# Mutating a minibinder against a Thermoplasmata multidrug transporter

The target is a multidrug transporter from Thermoplasmata.

Target sequence: MKNRENMSAEDLRKESDWALFRERRQEWIGKYYTRLLTECAEDLYGPGTPSERFWNLEKHIREKKRILWRLDEFSRTTMHRVITDMLELNVITFADLEGFSDLFTECVKDALDMRKSIPD

Starting binder: MSELVKEALGIAVDVVYNMADASPKSKQIEGAKEFHKVLKKMSDEELDELDELLEELSDEVESSDPSHRQLRLIGEMKYILKDVKNKRKQ

Nothing here is measured: every structure and every effect on binding is a computed prediction.

## Trial 1: Glu76 to Pro

Binder Glu76, in helix 4, touches target Ala111 and Met114 and forms a salt bridge with Arg115. Does the Pro variant bind more tightly or more loosely than the starting design?

Prediction: Far more loosely. No reliable binding arrangement emerges. Proline removes the charge and probably disrupts the helix.

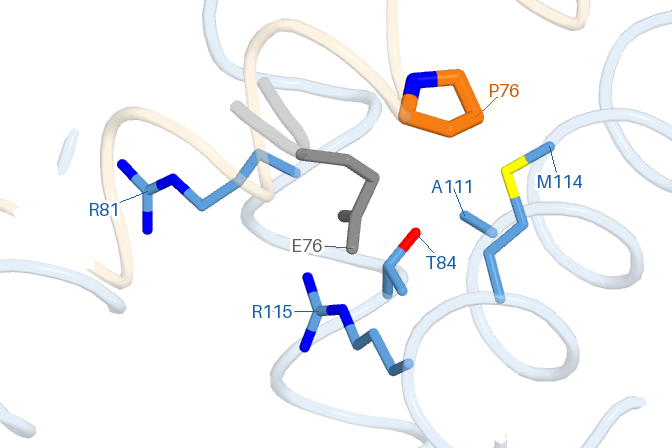
Binder Glu76 (old side chain, gray) to Pro (new, orange), with target Ala111, Met114 and Arg115 (blue). These views use one predicted model apiece and draw its polar contacts as dashes; the text counts only contacts that most of the models share.

## Trial 2: Lys40 to Arg and Leu71 to Arg

Binder Lys40, in helix 2, grazes target Asp120, while binder Leu71, in helix 4, rests on target Thr77 and His80. Would two arginines cost the binder its grip?

Prediction: Yes, its grip would loosen. Binder Arg40 remains peripheral. Arg71 keeps target His80, loses Thr77 and approaches Lys14. Repulsion there is plausible, though neither mutation is tested alone.

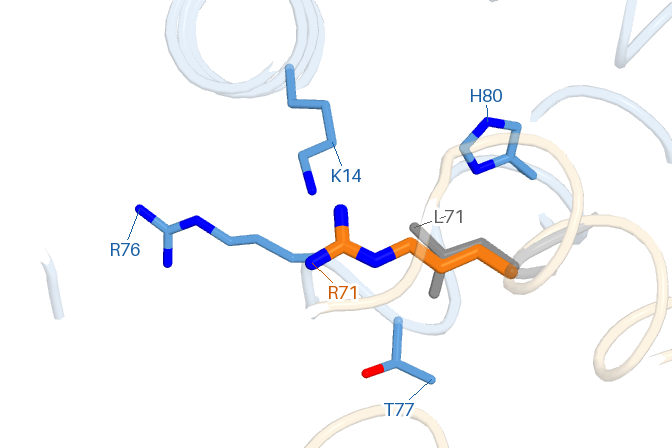
Binder Leu71 to Arg, with target Lys14, Thr77 and His80.

## Trial 3: Arg69 to Tyr

Binder Arg69, in helix 4, only brushes target Leu103 and Cys107. How does tyrosine change binding?

Prediction: It erodes binding. The ring settles against both residues, but binder Leu73 loses target Met114, which may outweigh that gain.

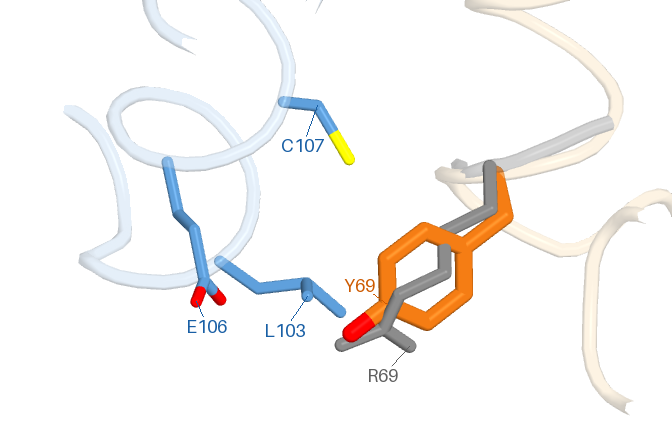
Binder Arg69 to Tyr, with target Leu103, Glu106 and Cys107.

## Trial 4: His68 to Val

Binder His68, in helix 4, touches target Lys14, Leu103 and Phe104 and hydrogen-bonds to His80. Is binding tighter or looser with valine?

Prediction: Neither; it binds about as well, so histidine stays. Valine meets target Lys14, His80 and Cys107, and binder Pro66 loses its backbone hydrogen bond to target Lys14. New nonpolar contact may offset the lost bonds.

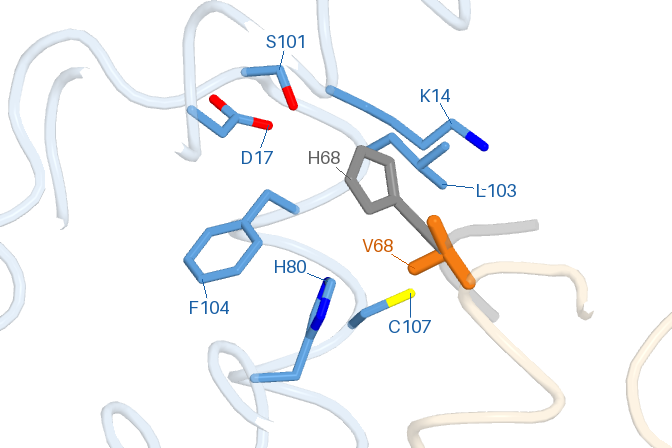
Binder His68 to Val, with target Lys14, His80 and Cys107.

## Trial 5: Met77 to Leu

Binder Met77, in helix 4, scarcely reaches target Met114. Would leucine loosen the grip?

Prediction: No, the grip stays about the same, and the mutation is dropped. Leucine makes no lasting target contact. Binder Arg72 gains a salt bridge to target Asp110, perhaps balancing the hydrogen bond lost between binder Tyr79 and target Glu88.

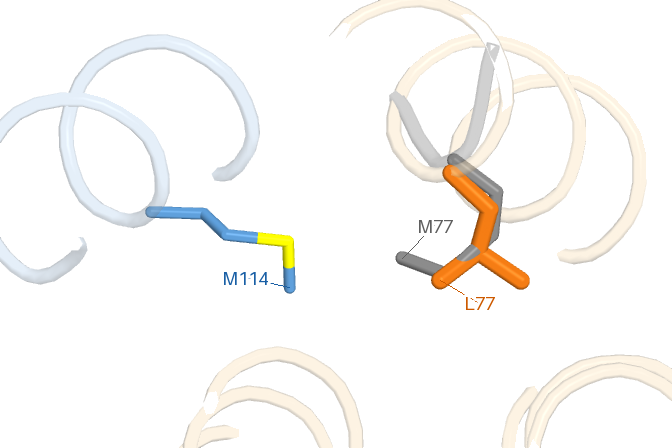
Binder Met77 to Leu, with target Met114.

## Trial 6: Glu62 to Met

Binder Glu62, in helix 3, leans on target Thr77 and hydrogen-bonds to it. What does methionine do to binding?

Prediction: It weakens binding. Methionine still touches the threonine, so the likely cost is keeping a long side chain without a hydrogen bond to anchor it.

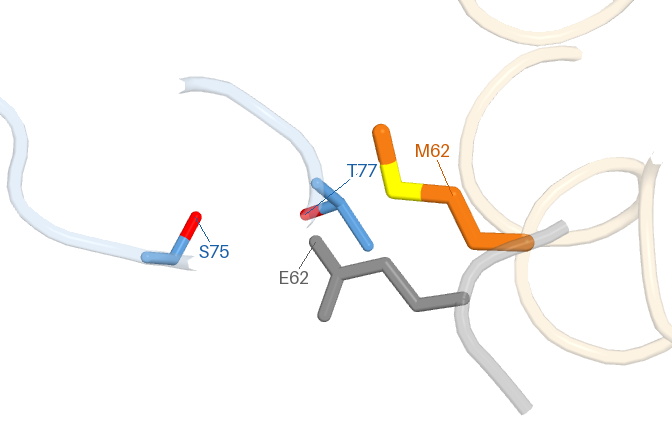
Binder Glu62 to Met, with target Ser75 and Thr77.

## Trial 7: Asp65 to Tyr and Tyr79 to Asp

Binder Asp65, in a loop, forms salt bridges with target Lys2 and Lys14, near Asp11. Binder Tyr79, in helix 4, hydrogen-bonds to target Glu88 and lies against Arg115. Does the swap bind more tightly or more loosely?

Prediction: More loosely. Binder Tyr65 touches only target Lys2. Binder Asp79 pairs with target Arg70, which also sits near the like-charged binder Lys82. Salt bridges lost at binder positions 65 and 76 may contribute, but neither mutation can be blamed alone.

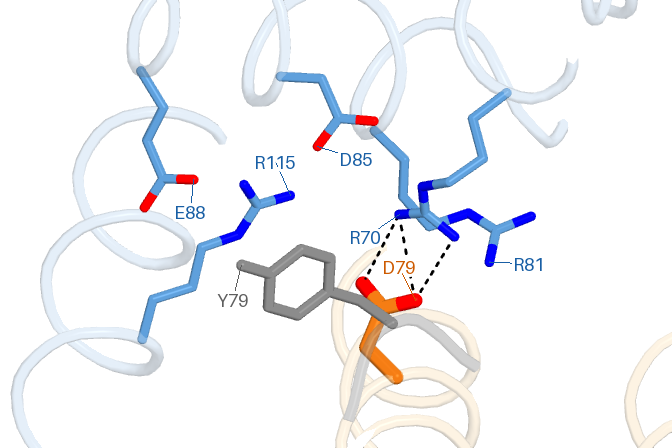
Binder Tyr79 to Asp, with target Arg70, Glu88 and Arg115.

## Trial 8: Ile29 to Val

Binder Ile29, in helix 2, sits against target Met114. Would the valine variant lose grip?

Prediction: No, it holds about as well, and isoleucine stays. Valine keeps the contact, suggesting that the extra methyl group is dispensable.

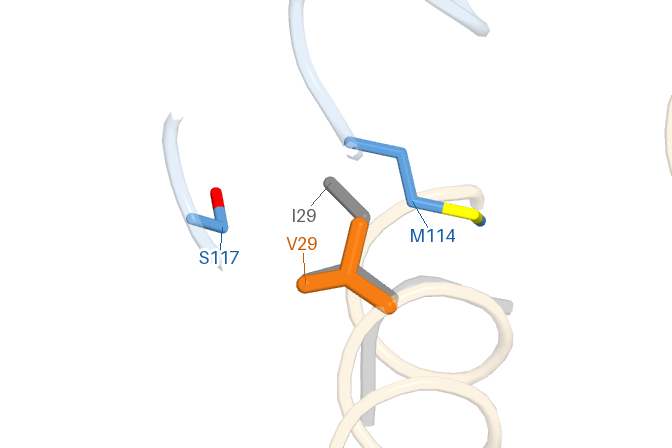
Binder Ile29 to Val, with target Met114 and Ser117.

## Trial 9: Lys33 to Ile

Binder Lys33, in helix 2, rests on target Ser117. How does isoleucine affect binding?

Prediction: It leaves binding much as it is and is not kept. Isoleucine only skims target Ser117 and Ile118, so the original contact probably matters little.

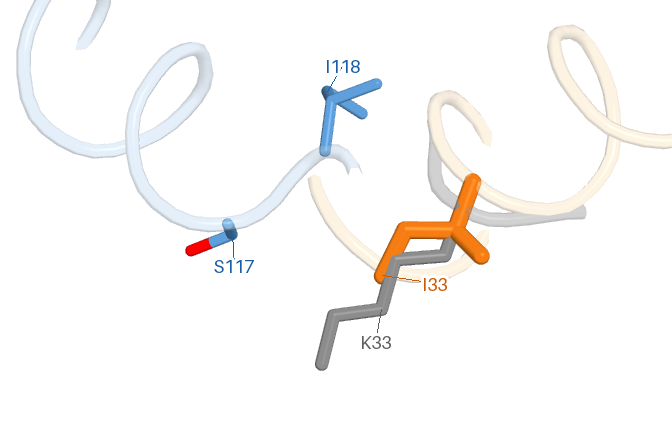
Binder Lys33 to Ile, with target Ser117 and Ile118.

## Trial 10: Tyr79 to Arg

Binder Tyr79 spans target Glu88 and Arg115. Does arginine make binding tighter or looser?

Prediction: Looser. Arginine touches target Arg81 and Arg115 but misses Glu88. Losing that hydrogen bond and crowding positive charges likely both hurt.

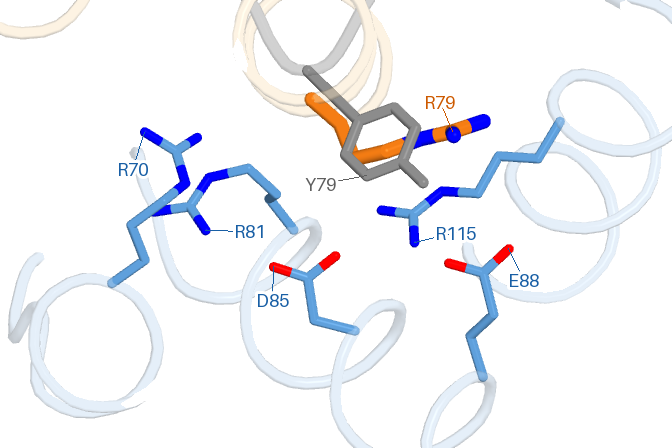
Binder Tyr79 to Arg, with target Arg81, Glu88 and Arg115.

## Trial 11: Leu71 to Val

Binder Leu71 covers target Thr77 and His80. Would valine weaken the grip?

Prediction: Yes, the grip would slacken. Valine hardly reaches either residue, and binder Glu62 and Pro66 lose their hydrogen bonds to the target. It seems too short for this space.

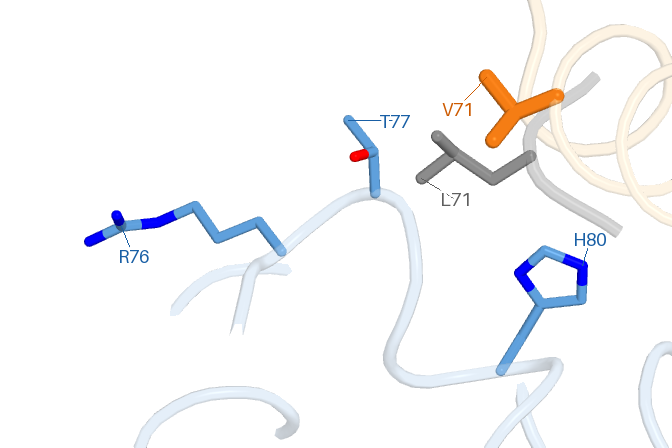
Binder Leu71 to Val, with target Thr77 and His80.

## Trial 12: Ser67 to Tyr

Binder Ser67, in the loop before helix 4, lightly touches target Glu10. How does tyrosine change binding?

Prediction: It erodes binding severely. The binder no longer docks convincingly, possibly because there is no room for a large ring.

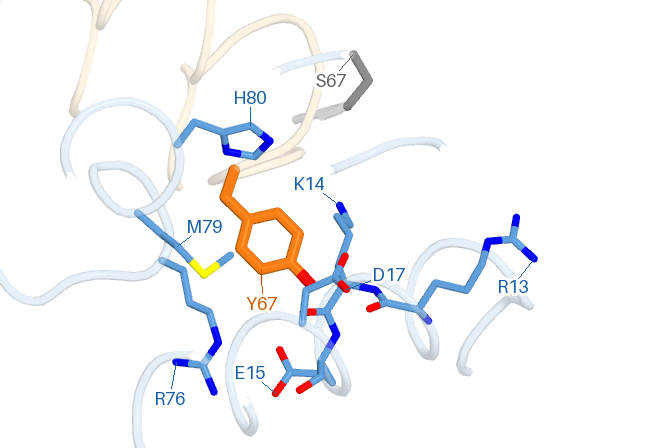
Binder Ser67 to Tyr, overlaid on the earlier design's pose, with target Lys14, Asp17 and His80.

## Trial 13: Asp65 to Asn and Arg72 to Phe

Binder Asp65 pairs with target Lys2 and Lys14 but lies near the like-charged Asp11. Binder Arg72, in helix 4, touches target Cys107, Asp110 and Ala111. Does this variant bind more tightly or more loosely?

Prediction: More tightly, making it the best design so far, and both mutations carry forward. Binder Asn65 hydrogen-bonds to target Lys14, and binder Phe72 nestles among target His80, Phe104, Cys107 and Val108. Binder Arg69 gains a salt bridge to target Asp110. Burying the ring in a largely nonpolar patch and easing repulsion in the loop may both help; their shares cannot be separated.

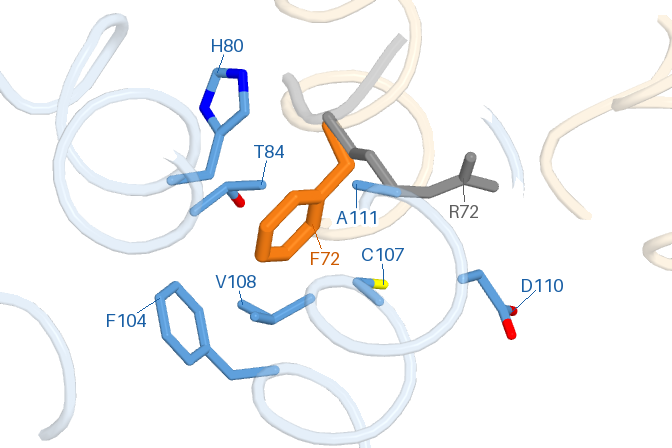
Binder Arg72 to Phe, with target His80, Phe104, Cys107 and Val108.

## Trial 14: Glu76 to His and Ile80 to Ala

Binder Glu76 touches target Ala111 and Met114 and pairs with Arg115. Binder Ile80, one turn along, meets target Ile118. Would these mutations loosen the grip?

Prediction: Yes, compared with the best design so far. Histidine retains only target Met114, and alanine makes no stable contact. The lost salt bridge, the lost nonpolar packing or both could be responsible.

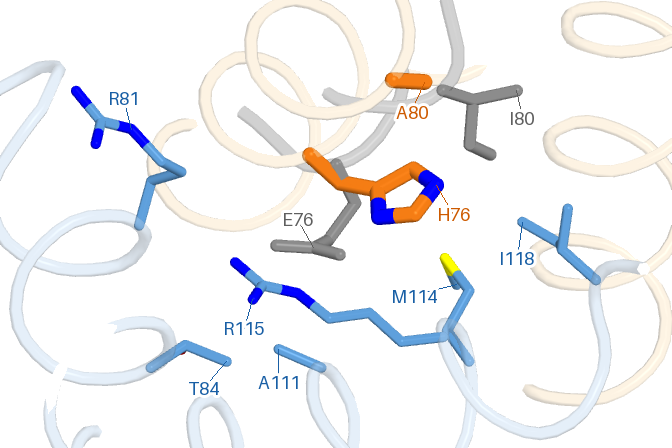
Binder Glu76 to His and Ile80 to Ala, with target Met114, Arg115 and Ile118.

## Trial 15: His68 to Ile

Binder His68 now touches target Lys14 and Leu103 and hydrogen-bonds to Asp17. What does isoleucine do to binding?

Prediction: It boosts binding and is kept. Isoleucine fits against target Glu10, Lys14, Leu103 and Cys107, with a backbone hydrogen bond to Glu10. Binder Leu73 regains target Met114. Isoleucine may fill this site better than valine, although the valine trial predates binder Asn65 and Phe72.

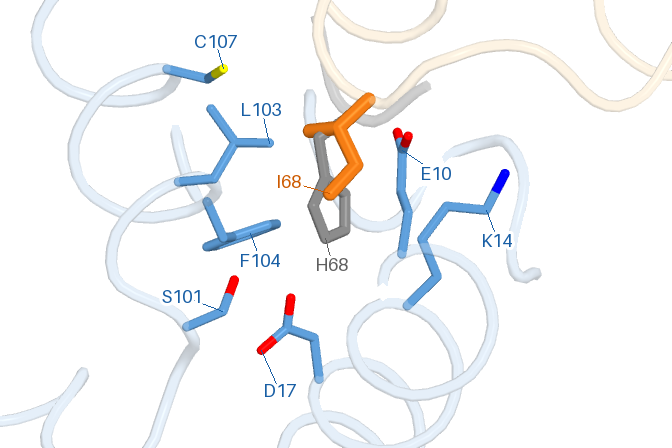
Binder His68 to Ile, with target Glu10, Lys14, Leu103 and Cys107.

## Trial 16: Glu62 to Ala

In the best design so far, binder Glu62 touches target Thr77 without a hydrogen bond. Is binding tighter or looser with alanine?

Prediction: Tighter, and the mutation carries forward. Alanine keeps the contact, binder Leu71 also reaches target Thr77, and binder Asn65 hydrogen-bonds to target Lys14, though binder Ile68 loses target Cys107. Unlike methionine, a small side chain may let the surfaces settle closer.

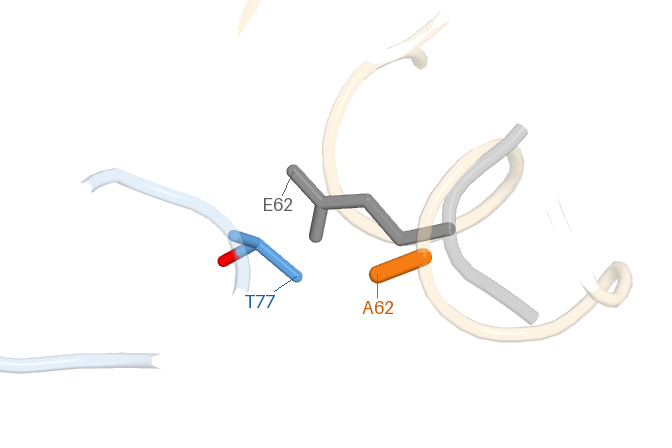
Binder Glu62 to Ala, with target Thr77.

## Trial 17: Ala32 to Gly and Arg69 to Gln

Binder Ala32, in helix 2, touches target Met114. Binder Arg69 now forms salt bridges with target Glu106 and Asp110 and contacts Cys107. Would this variant lose grip?

Prediction: No, its grip is about the same, and neither mutation is kept. Glycine merely grazes the target, while glutamine lies against target Leu103 and Cys107. The contacts do not explain why losing the salt bridges costs so little.

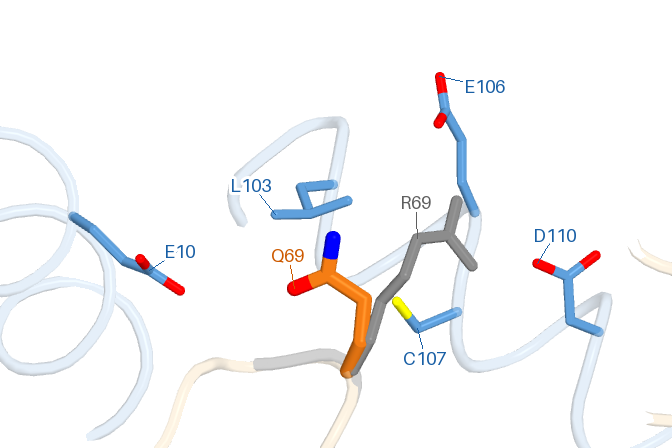
Binder Arg69 to Gln, with target Leu103, Glu106, Cys107 and Asp110.

## Trial 18: Lys25 to Val

Binder Lys25, in helix 2, forms salt bridges with target Asp110 and Asp113. How does valine alter binding?

Prediction: It leaves binding roughly as it is, so lysine stays. Valine touches only target Asp110. Competition from water may make these bridges worth little.

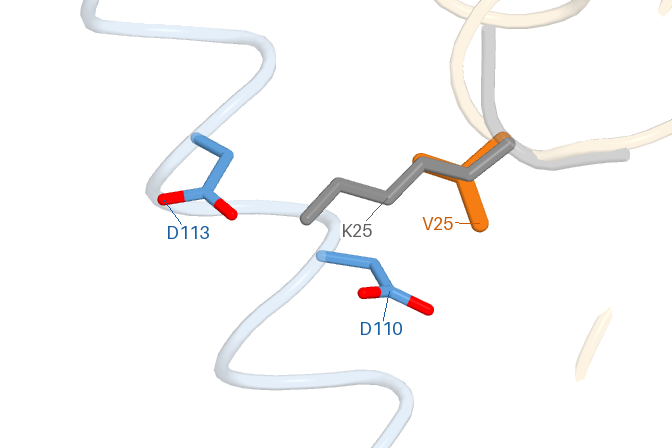
Binder Lys25 to Val, with target Asp110 and Asp113.

## Trial 19: Gln28 to Gly

Binder Gln28, in helix 2, makes glancing contact with target Met114. Does the glycine variant bind more tightly or more loosely?

Prediction: Neither; it about matches the best design so far and is not kept. Glycine's contact is equally faint, suggesting a peripheral position, although binder Lys25 and Leu73 each lose an interaction.

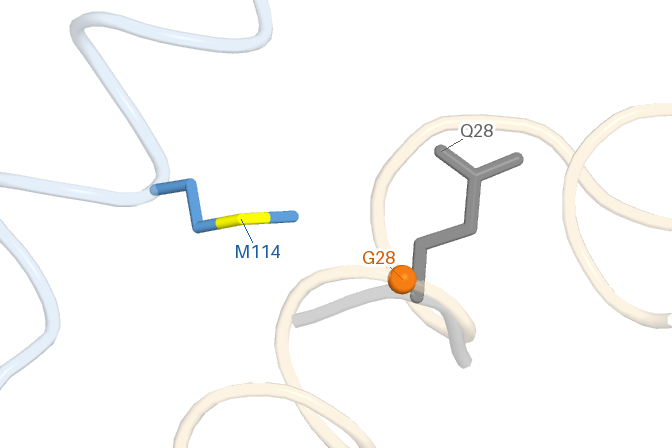
Binder Gln28 to Gly, with target Met114.

## What does this target want from a binder?

The overall best design carries Glu62 to Ala, Asp65 to Asn, His68 to Ile and Arg72 to Phe, and is predicted to bind far better than the start.

Final binder: MSELVKEALGIAVDVVYNMADASPKSKQIEGAKEFHKVLKKMSDEELDELDELLEELSDEVASSNPSIRQLFLIGEMKYILKDVKNKRKQ

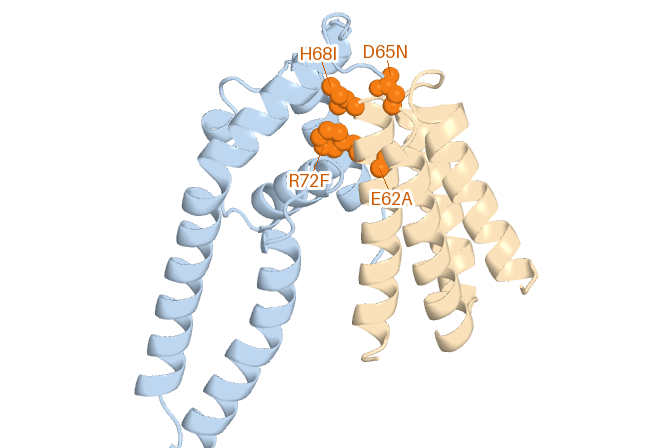
The final complex, with the target pale blue, the binder pale orange and the mutated side chains as orange spheres.

The predictions favor an interface carried by binder helix 4, with nonpolar side chains large enough to reach their partners: Ile68 on target Lys14 and Leu103, binder Leu71 on target Thr77 and His80, and binder Phe72 in the patch around target Phe104. That ring is tested only alongside the neutral binder Asn65. Nearby, small alanine is favored at binder position 62.

Further along, they favor keeping acidic binder Glu76 opposite target Arg115, aromatic binder Tyr79 hydrogen-bonded to target Glu88, and possibly binder Ile80 against target Ile118. The mutations at binder positions 25, 28, 29, 32 and 33 are tolerated, even when salt bridges disappear.

On the binder, the predictions disfavor proline at 76, tyrosine at 67 or 69, methionine at 62, valine at 71 and arginine at 79. Arginine at 71 and aspartate at 79 are also suspect, though each appears only with another mutation.